Interviewer: The target is a tunicate protein containing a cytosolic fatty-acid binding domain, with the sequence MALAGKWKLDKNENFDEYMKKVGVGWVLRKAGATVSSTTEITQEGNGIRVNTQSTVKSANVLFVPGVEQDVTTMDGRKVKSTLNGDMNSFIIVEKWDGRETTLKWELVGEEVHLTLTCDEVVCKRTHKRC

The starting binder is DNYLTEEELEEDIRILEAWMEKNPEFMRKYRAAMREVERINPELYKQFERELRHFFVQIIRENPNVSEELMMELLEILVKLFREENQ

Backbone model:
């Protein structure tokens, strides 16, 4: 139950600095700051599906926990992505070009928090059920 | 910094050009905007155009019936922001 559901972005802290750190180009950074997104998280068998949709871009990935997968991110990076955890809390690690970022999804109260970390830069995105 | 393969870049060009042929006011504004961006910052122009083209192509893919008006509004916003940061 915990993370299962449909979640709409409500608050977004330090996202531009995170995107710069990850290497997202100017256009996508400005566009990303202006559009809303919705993420649906569901359990499918032994996997966790994370499906993010927006007017601009979407990403829909079925993660098998512990298995490194080839994924193209919403910002276009081609990464090796590994999800660890379960429907109560999980962390996705993305690796590309000798670099790494982590995406931690967790339920805090009635909100879902996504913490994005790349080196010293931390971004917090807060979502409400919709 | 370029996350697109050569094939993906060529596909972006095909998709946007086909859409612009059916949306001539956007095409005119897009070309004028690219000339302005090149004048303001010629070193960033090629990267900016590549990114902007990909951005619009993704909108077309996600929203096949996207209006010319909306696309022109998005273009104007992004060019305005570019001007402000390069002033």
């Amino acid at each position: 139950m915990a993370l299962a559901g449909k979640w709409k972005l409500d608050k977004n802290e330090n996202f531009d600095e995170y995107m710069k750190k990850v290497g997202v180009g100017w256009v996508l950074r400005k566009a990303g700051a202006t559009v809303s997104s919705t993420t649906e998280i569901t359990q499918e068998g032994n996997g966790i599906r994370v499906n993010t949709q927006s007017t601009v871009k979407s990403a829909n990935v079925l993660f098998v926990p512990g298995v490194e997968q080839d994924v193209t991110t919403m910002d276009g990076r081609k990464v090796k992505s590994t999800l660890n955890g379960d429907m109560n809390s999980f962390i996705i690690v993305e690796k590309w070009d000798g670099r790494e970022t982590t995406l931690k999804w967790e339920l805090v109260g009635e909100e879902v928090h996504l913490t994005l970390t790349c080196d010293e830069v931390v971004c917090k995105r807060t979502h409400k059920r919709c | 910094d370029n996350y697109l393969t050569e094939e993906e870049l060529e596909e972006d060009i095909r998709i946007l050009e086909a859409w612009m042929e059916k949306n001539p006011e956007f095409m005119r504004k897009y070309r004028a905007a690219m000339r302005e961006v090149e004048r303001i910052n010629p070193e960033l122009y090629k990267q900016f155009e590549r990114e902007l083209r990909h951005f619009f192509v993704q909108i077309i893919r996600e929203n096949p019936n996207v209006s010319e008006e909306l696309m022109m509004e998005l273009l104007e916003i992004l060019v305005k922001l570019f001007r402000e940061e390069n002033q």

Designer: All the structures and binding changes here come from prediction rather than measurement.

Interviewer: How does Thr5Tyr in the binder look for binding?

Designer: Unremarkable: predicted binding hardly changes. Neither side chain makes steady target contact from this loop, so the starting design remains the reference, our best so far.

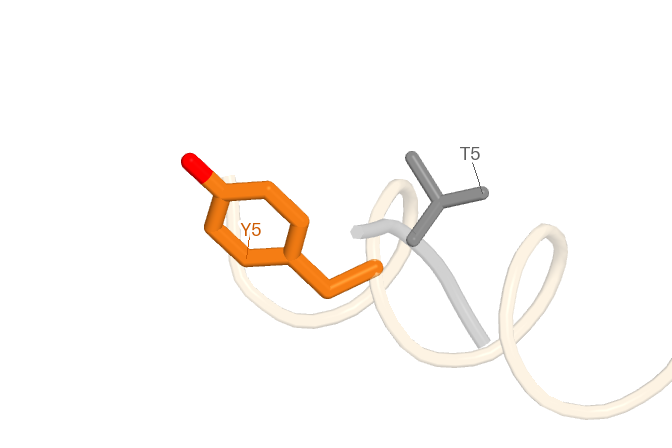
Thr5Tyr, with the old binder laid onto the new pose, the old side chain gray and the new orange; target residues, blue in close-ups, are too distant to appear. Each close-up shows one of several predicted models, with close polar atoms joined by dashes; some don't hold up in repeat predictions, and the text doesn't count them.

Interviewer: What does Val37Ala do to the bound state?

Designer: It is predicted to stabilise it, and joins the reference. Neither residue at this helix 2 position keeps contact with the target, so the interface offers no explanation.

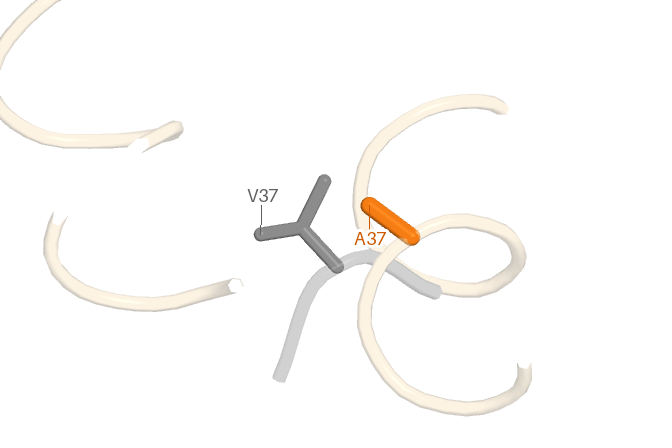
Val37Ala, with no target residue near enough to draw.

Interviewer: What would you anticipate from Ile59Phe, Glu62His, Leu81Tyr and Phe82Met together?

Designer: A steep predicted decline. In the reference, Ile59 rests on the target's Val56, Glu62 grazes that same stretch, and Leu81 and Phe82 meet the target's Trp26. The variant cannot be placed reliably, and no single substitution can be blamed.

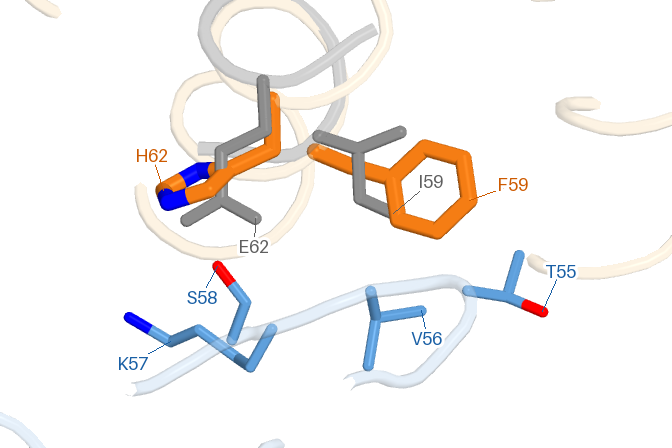
Glu62His and Ile59Phe, laid onto the earlier pose beside target residues Thr55 to Ser58.

Interviewer: With Phe55Trp, Gln58Leu, Leu78Lys and Leu81His, would the binder hold on more firmly?

Designer: No, much less firmly in the prediction, and its placement becomes uncertain. Phe55 normally covers the target's Val27, Ala31 and Val56, while both leucines lie against its Lys30. Putting another lysine there could bring like charges together, though that is only one suspect.

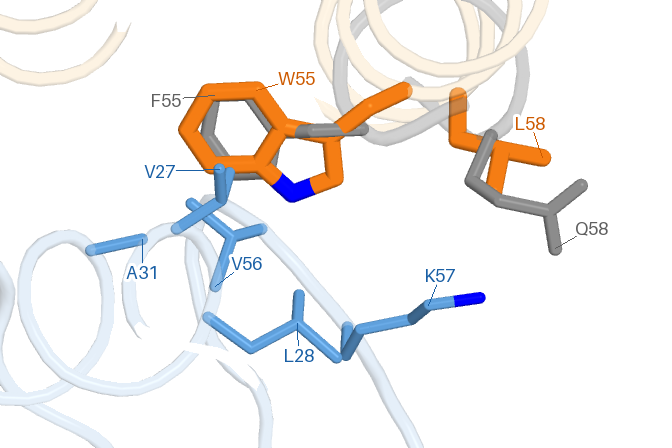
Phe55Trp and Gln58Leu, with the target's Val27, Leu28, Ala31, Val56 and Lys57.

Interviewer: Do Asn2Phe, Gln58Ser and Phe82Trp strengthen or weaken binding?

Designer: They are predicted to strengthen it, and all three enter the reference. Phe2 gains a faint contact with the target's Gly23, and the binder's Ser58 skims the target's Lys57 as glutamine did. Trp82, on helix 4, still meets the target's Trp26. Its broader ring may bury more surface, but the credit belongs to the group.

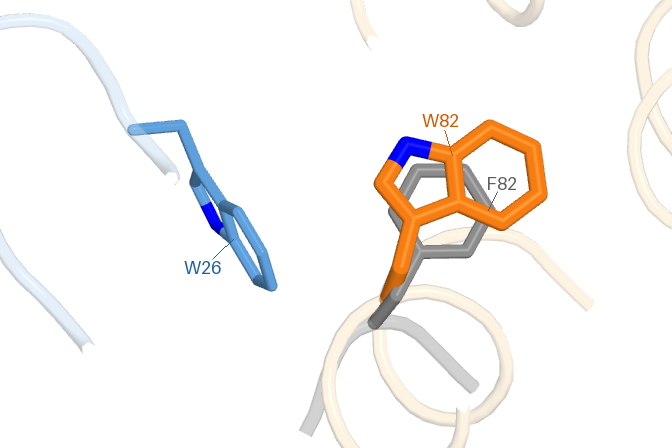
Phe82Trp beside the target's Trp26.

Interviewer: With Leu74Met, is binding increased, decreased or unchanged?

Designer: Essentially unchanged, as modelled. Both hydrophobic side chains only brush the target's Val56 from helix 4, and leucine stays.

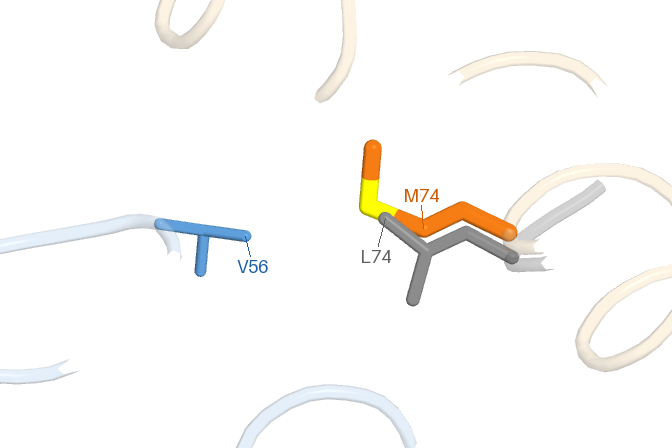
Leu74Met near the target's Val56.

Interviewer: How does Leu52Val look?

Designer: Very poor; predicted binding deteriorates sharply. Leu52, on helix 3, sits against the target's Val27, which the shorter valine scarcely reaches. The binder's Phe55 also loses a contact with the target's Leu28. Being hydrophobic is apparently not enough here: reach matters too.

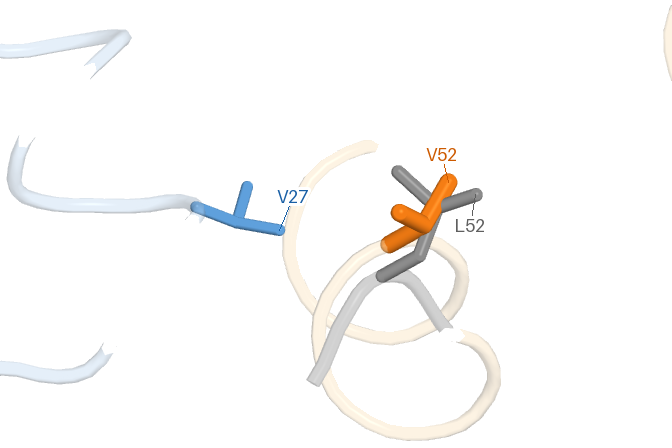
Leu52Val beside the target's Val27.

Interviewer: How do Phe48Asp, Leu52Tyr and Leu78Phe affect the bound state?

Designer: It is heavily destabilised in the prediction, leaving no trustworthy arrangement. Phe48 lies over the target's Trp26 and Val27, a greasy surface ill suited to charged aspartate. The two new rings might also crowd that Val27.

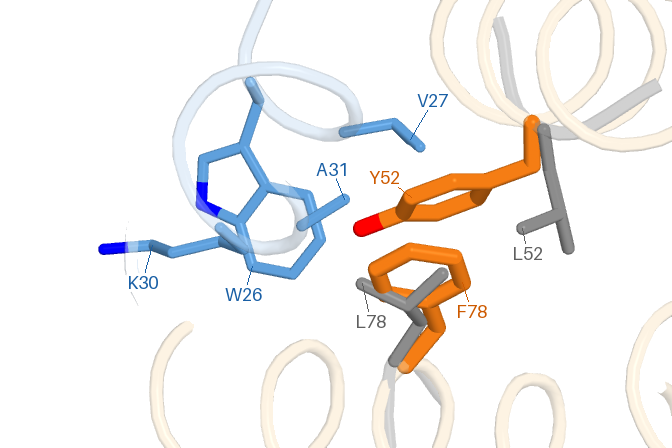
Leu78Phe and Leu52Tyr, laid onto the earlier pose with the target's Trp26, Val27, Lys30 and Ala31.

Interviewer: What would you expect from Phe48Lys, Glu51Asp, Phe55Tyr and Glu62Leu?

Designer: A large computed decline, again without a dependable pose. Glu51 hydrogen-bonds to the backbone of the target's Trp26 and Val27, and aspartate, one carbon shorter, may fall short. Leucine cannot replace Glu62's hydrogen bond to the target's Ser58, and both phenylalanine sites become more polar. These effects cannot be separated.

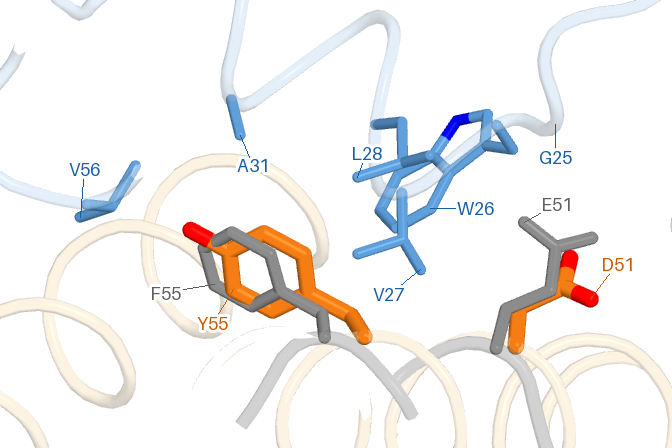
Phe55Tyr and Glu51Asp, with target residues including Gly25, Trp26, Val27 and Val56.

Interviewer: Would Ile59Met give a firmer hold?

Designer: Yes, the prediction is firmer, so the reference takes it. Like isoleucine, methionine packs against the target's Val56. Elsewhere, Glu62 gains a hydrogen bond to the backbone of the target's Ser58, and Leu78 settles against its Ala31. The flexible, unbranched chain may let helices 3 and 4 seat better.

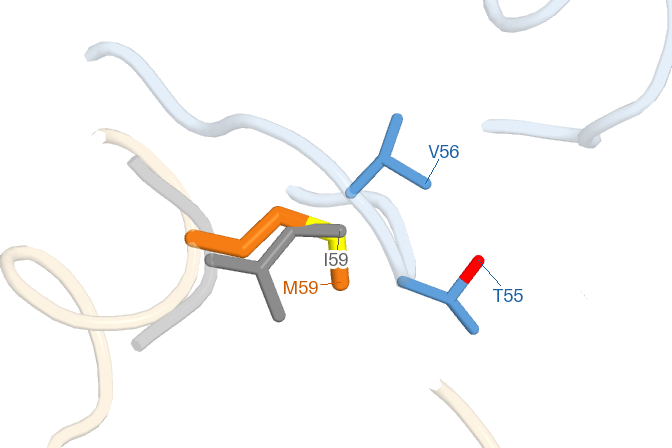
Ile59Met, with the target's Thr55 and Val56.

Interviewer: Does Phe55Ala strengthen or weaken binding?

Designer: It is predicted to weaken it greatly. From helix 3, the ring bridges the target's helical Val27, Leu28 and Ala31 and its loop residue Val56. Alanine's methyl group makes only glancing contacts, probably leaving a hollow, and Leu78 loses the target's Ala31. New packing between the binder's Ser58 and the target's Lys57 does not compensate.

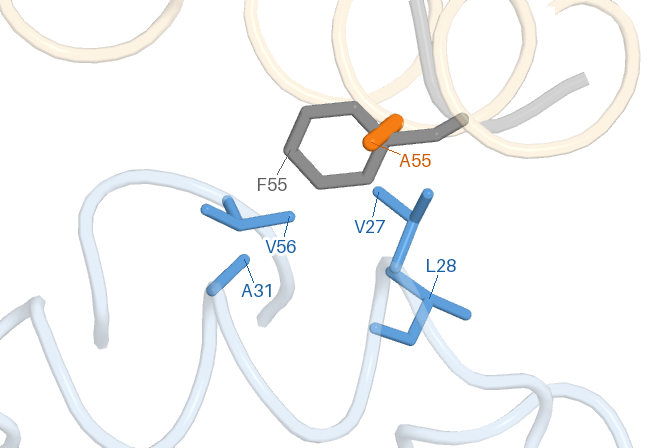
Phe55Ala, with the target's Val27, Leu28, Ala31 and Val56.

Interviewer: How would you classify Leu74Met now that the reference carries Met59?

Designer: Predicted binding is about the same. Leucine now packs against the target's Val56, and methionine adds its Ala31, but the extra contact brings no clear benefit. The reference stands.

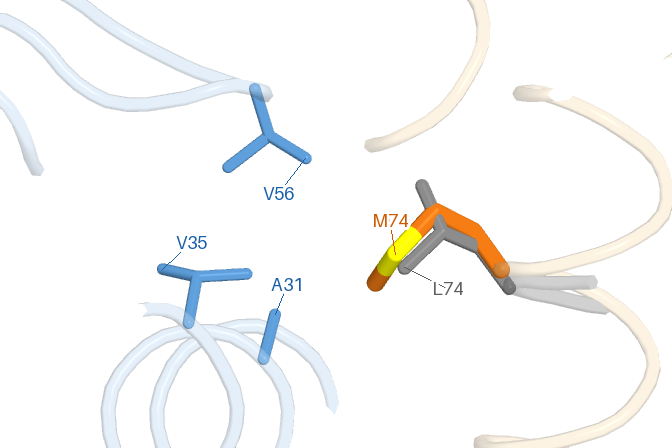
Leu74Met, with the target's Ala31, Val35 and Val56.

Interviewer: How do Leu52Glu, Leu78Ile and Leu81Phe look?

Designer: Far worse for predicted binding. Glu52 hardly reaches the target's Val27, and Ile78 shifts onto that valine from the target's Lys30 and Ala31. Phe81 adds the target's Thr34, and Leu70 picks up its Thr55, yet these do not rescue the design. Losing Leu52's packing is a plausible cause, given the earlier valine result.

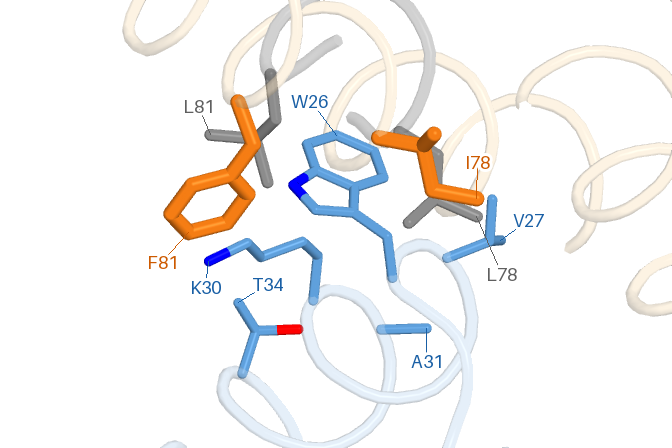
Leu81Phe and Leu78Ile, with the target's Trp26, Val27, Lys30, Ala31 and Thr34.

Interviewer: What is the impact of Leu78Gln on the bound state?

Designer: The modelled stability is largely unaltered, so leucine stays. Glutamine gives up the target's Lys30 and Ala31 to pack against its Val27 and hydrogen-bond to that residue's backbone. Meanwhile the binder's Glu85 loses its salt bridge to the target's Lys30. Gains and losses seem to cancel.

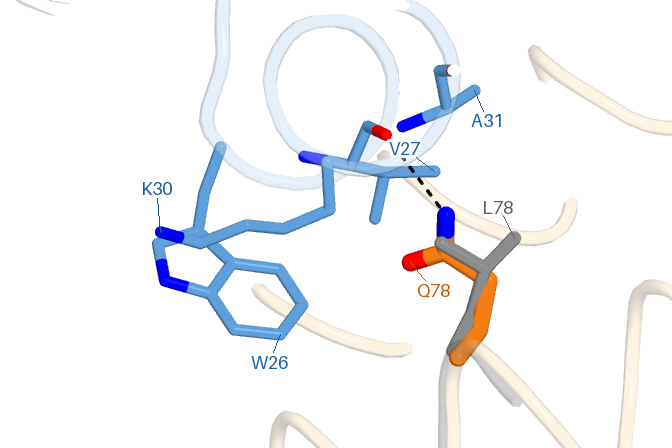
Leu78Gln, with the target's Trp26, Val27, Lys30 and Ala31.

Interviewer: What would you anticipate from Ile15Val, Leu44Ala, Met59Trp and Leu74Met?

Designer: A predicted improvement, and all four pass into the reference. Positions 15 and 44 make no steady target contact before or after. Trp59 keeps the packing on the target's Val56 and adds a hydrogen bond to its Thr55 backbone, presumably through the ring NH. Met74 moves from that Val56 to the target's Ala31, and Glu62 loses its bond to the target's Ser58. Tryptophan is an appealing explanation, but no variant isolates it.

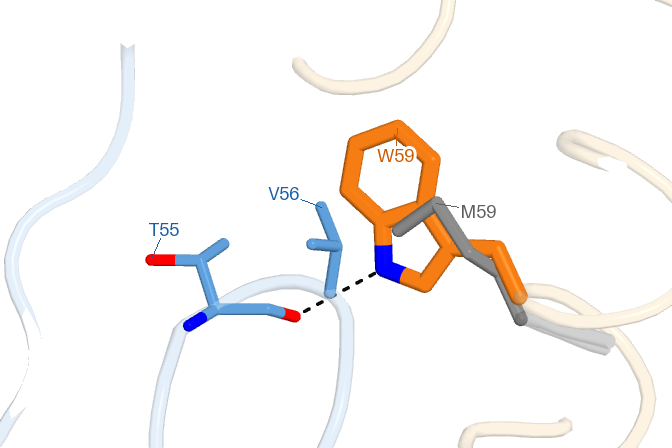
Met59Trp, with the target's Thr55 and Val56.

Interviewer: Would Phe48Tyr, Ser58Asp and Leu78Ser tighten the hold?

Designer: No, the predicted hold is far looser. Tyr48 keeps the target's Trp26 and Val27, and Asp58 even forms a salt bridge with its Lys57. But little Ser78 abandons the target's Lys30 and Ala31, merely grazing its Trp26, and Met74 also loses that Ala31. Since glutamine was tolerated at 78, lost bulk may matter more than polarity, though the other substitutions could contribute.

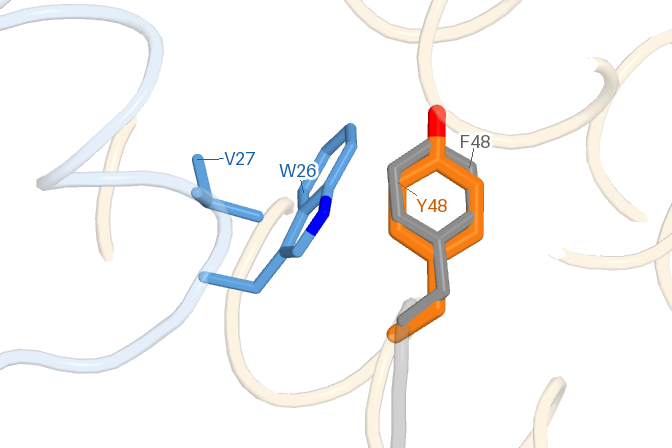
Phe48Tyr, with the target's Trp26 and Val27.

Interviewer: Which design comes out best?

Designer: The reference from step 15, predicted to bind far better than the start, with a confidently modelled interface. Relative to the start, it carries Asn2Phe, Ile15Val, Val37Ala, Leu44Ala, Gln58Ser, Ile59Trp, Leu74Met and Phe82Trp.

Its sequence is DFYLTEEELEEDIRVLEAWMEKNPEFMRKYRAAMREAERINPEAYKQFERELRHFFVSWIRENPNVSEELMMEMLEILVKLWREENQ

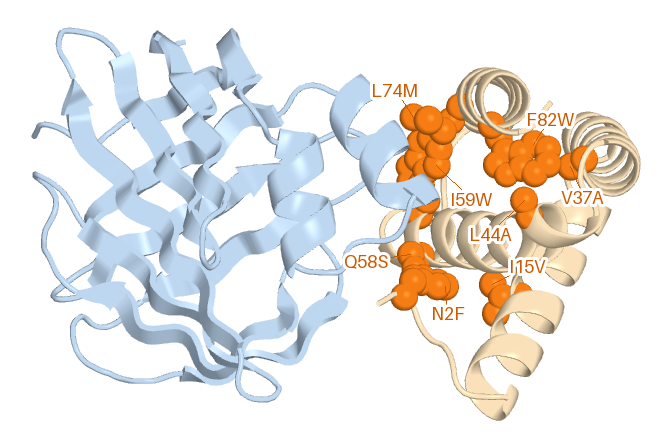
The whole final complex, with the target pale blue, the binder pale orange and side chains that differ from the start as orange spheres.

Interviewer: So what does this target want from a binder?

Designer: The predictions favor hydrophobic cover from helices 3 and 4 over the target's Trp26, Val27, Leu28, Ala31 and Val56. The clearest needs are leucine's reach at binder position 52 and phenylalanine's ring at 55. Phe48, Leu81 and Trp82 surround the target's Trp26, although their individual worth is untested. Position 59 prefers methionine to isoleucine, and tryptophan suits it in combination. Position 74 accepts leucine or methionine, and 78 leucine or glutamine.

The best model also keeps two polar anchors: Glu51 on the backbone of the target's Trp26 and Val27, and Glu85 bonding to its Trp26 and Lys30. The predictions argue against shrinking 52 or 55 and, less directly, against charges at 48, 52 or 78 or a tiny residue at 78. They also discourage replacing several core contacts at once, even when a new salt bridge is on offer.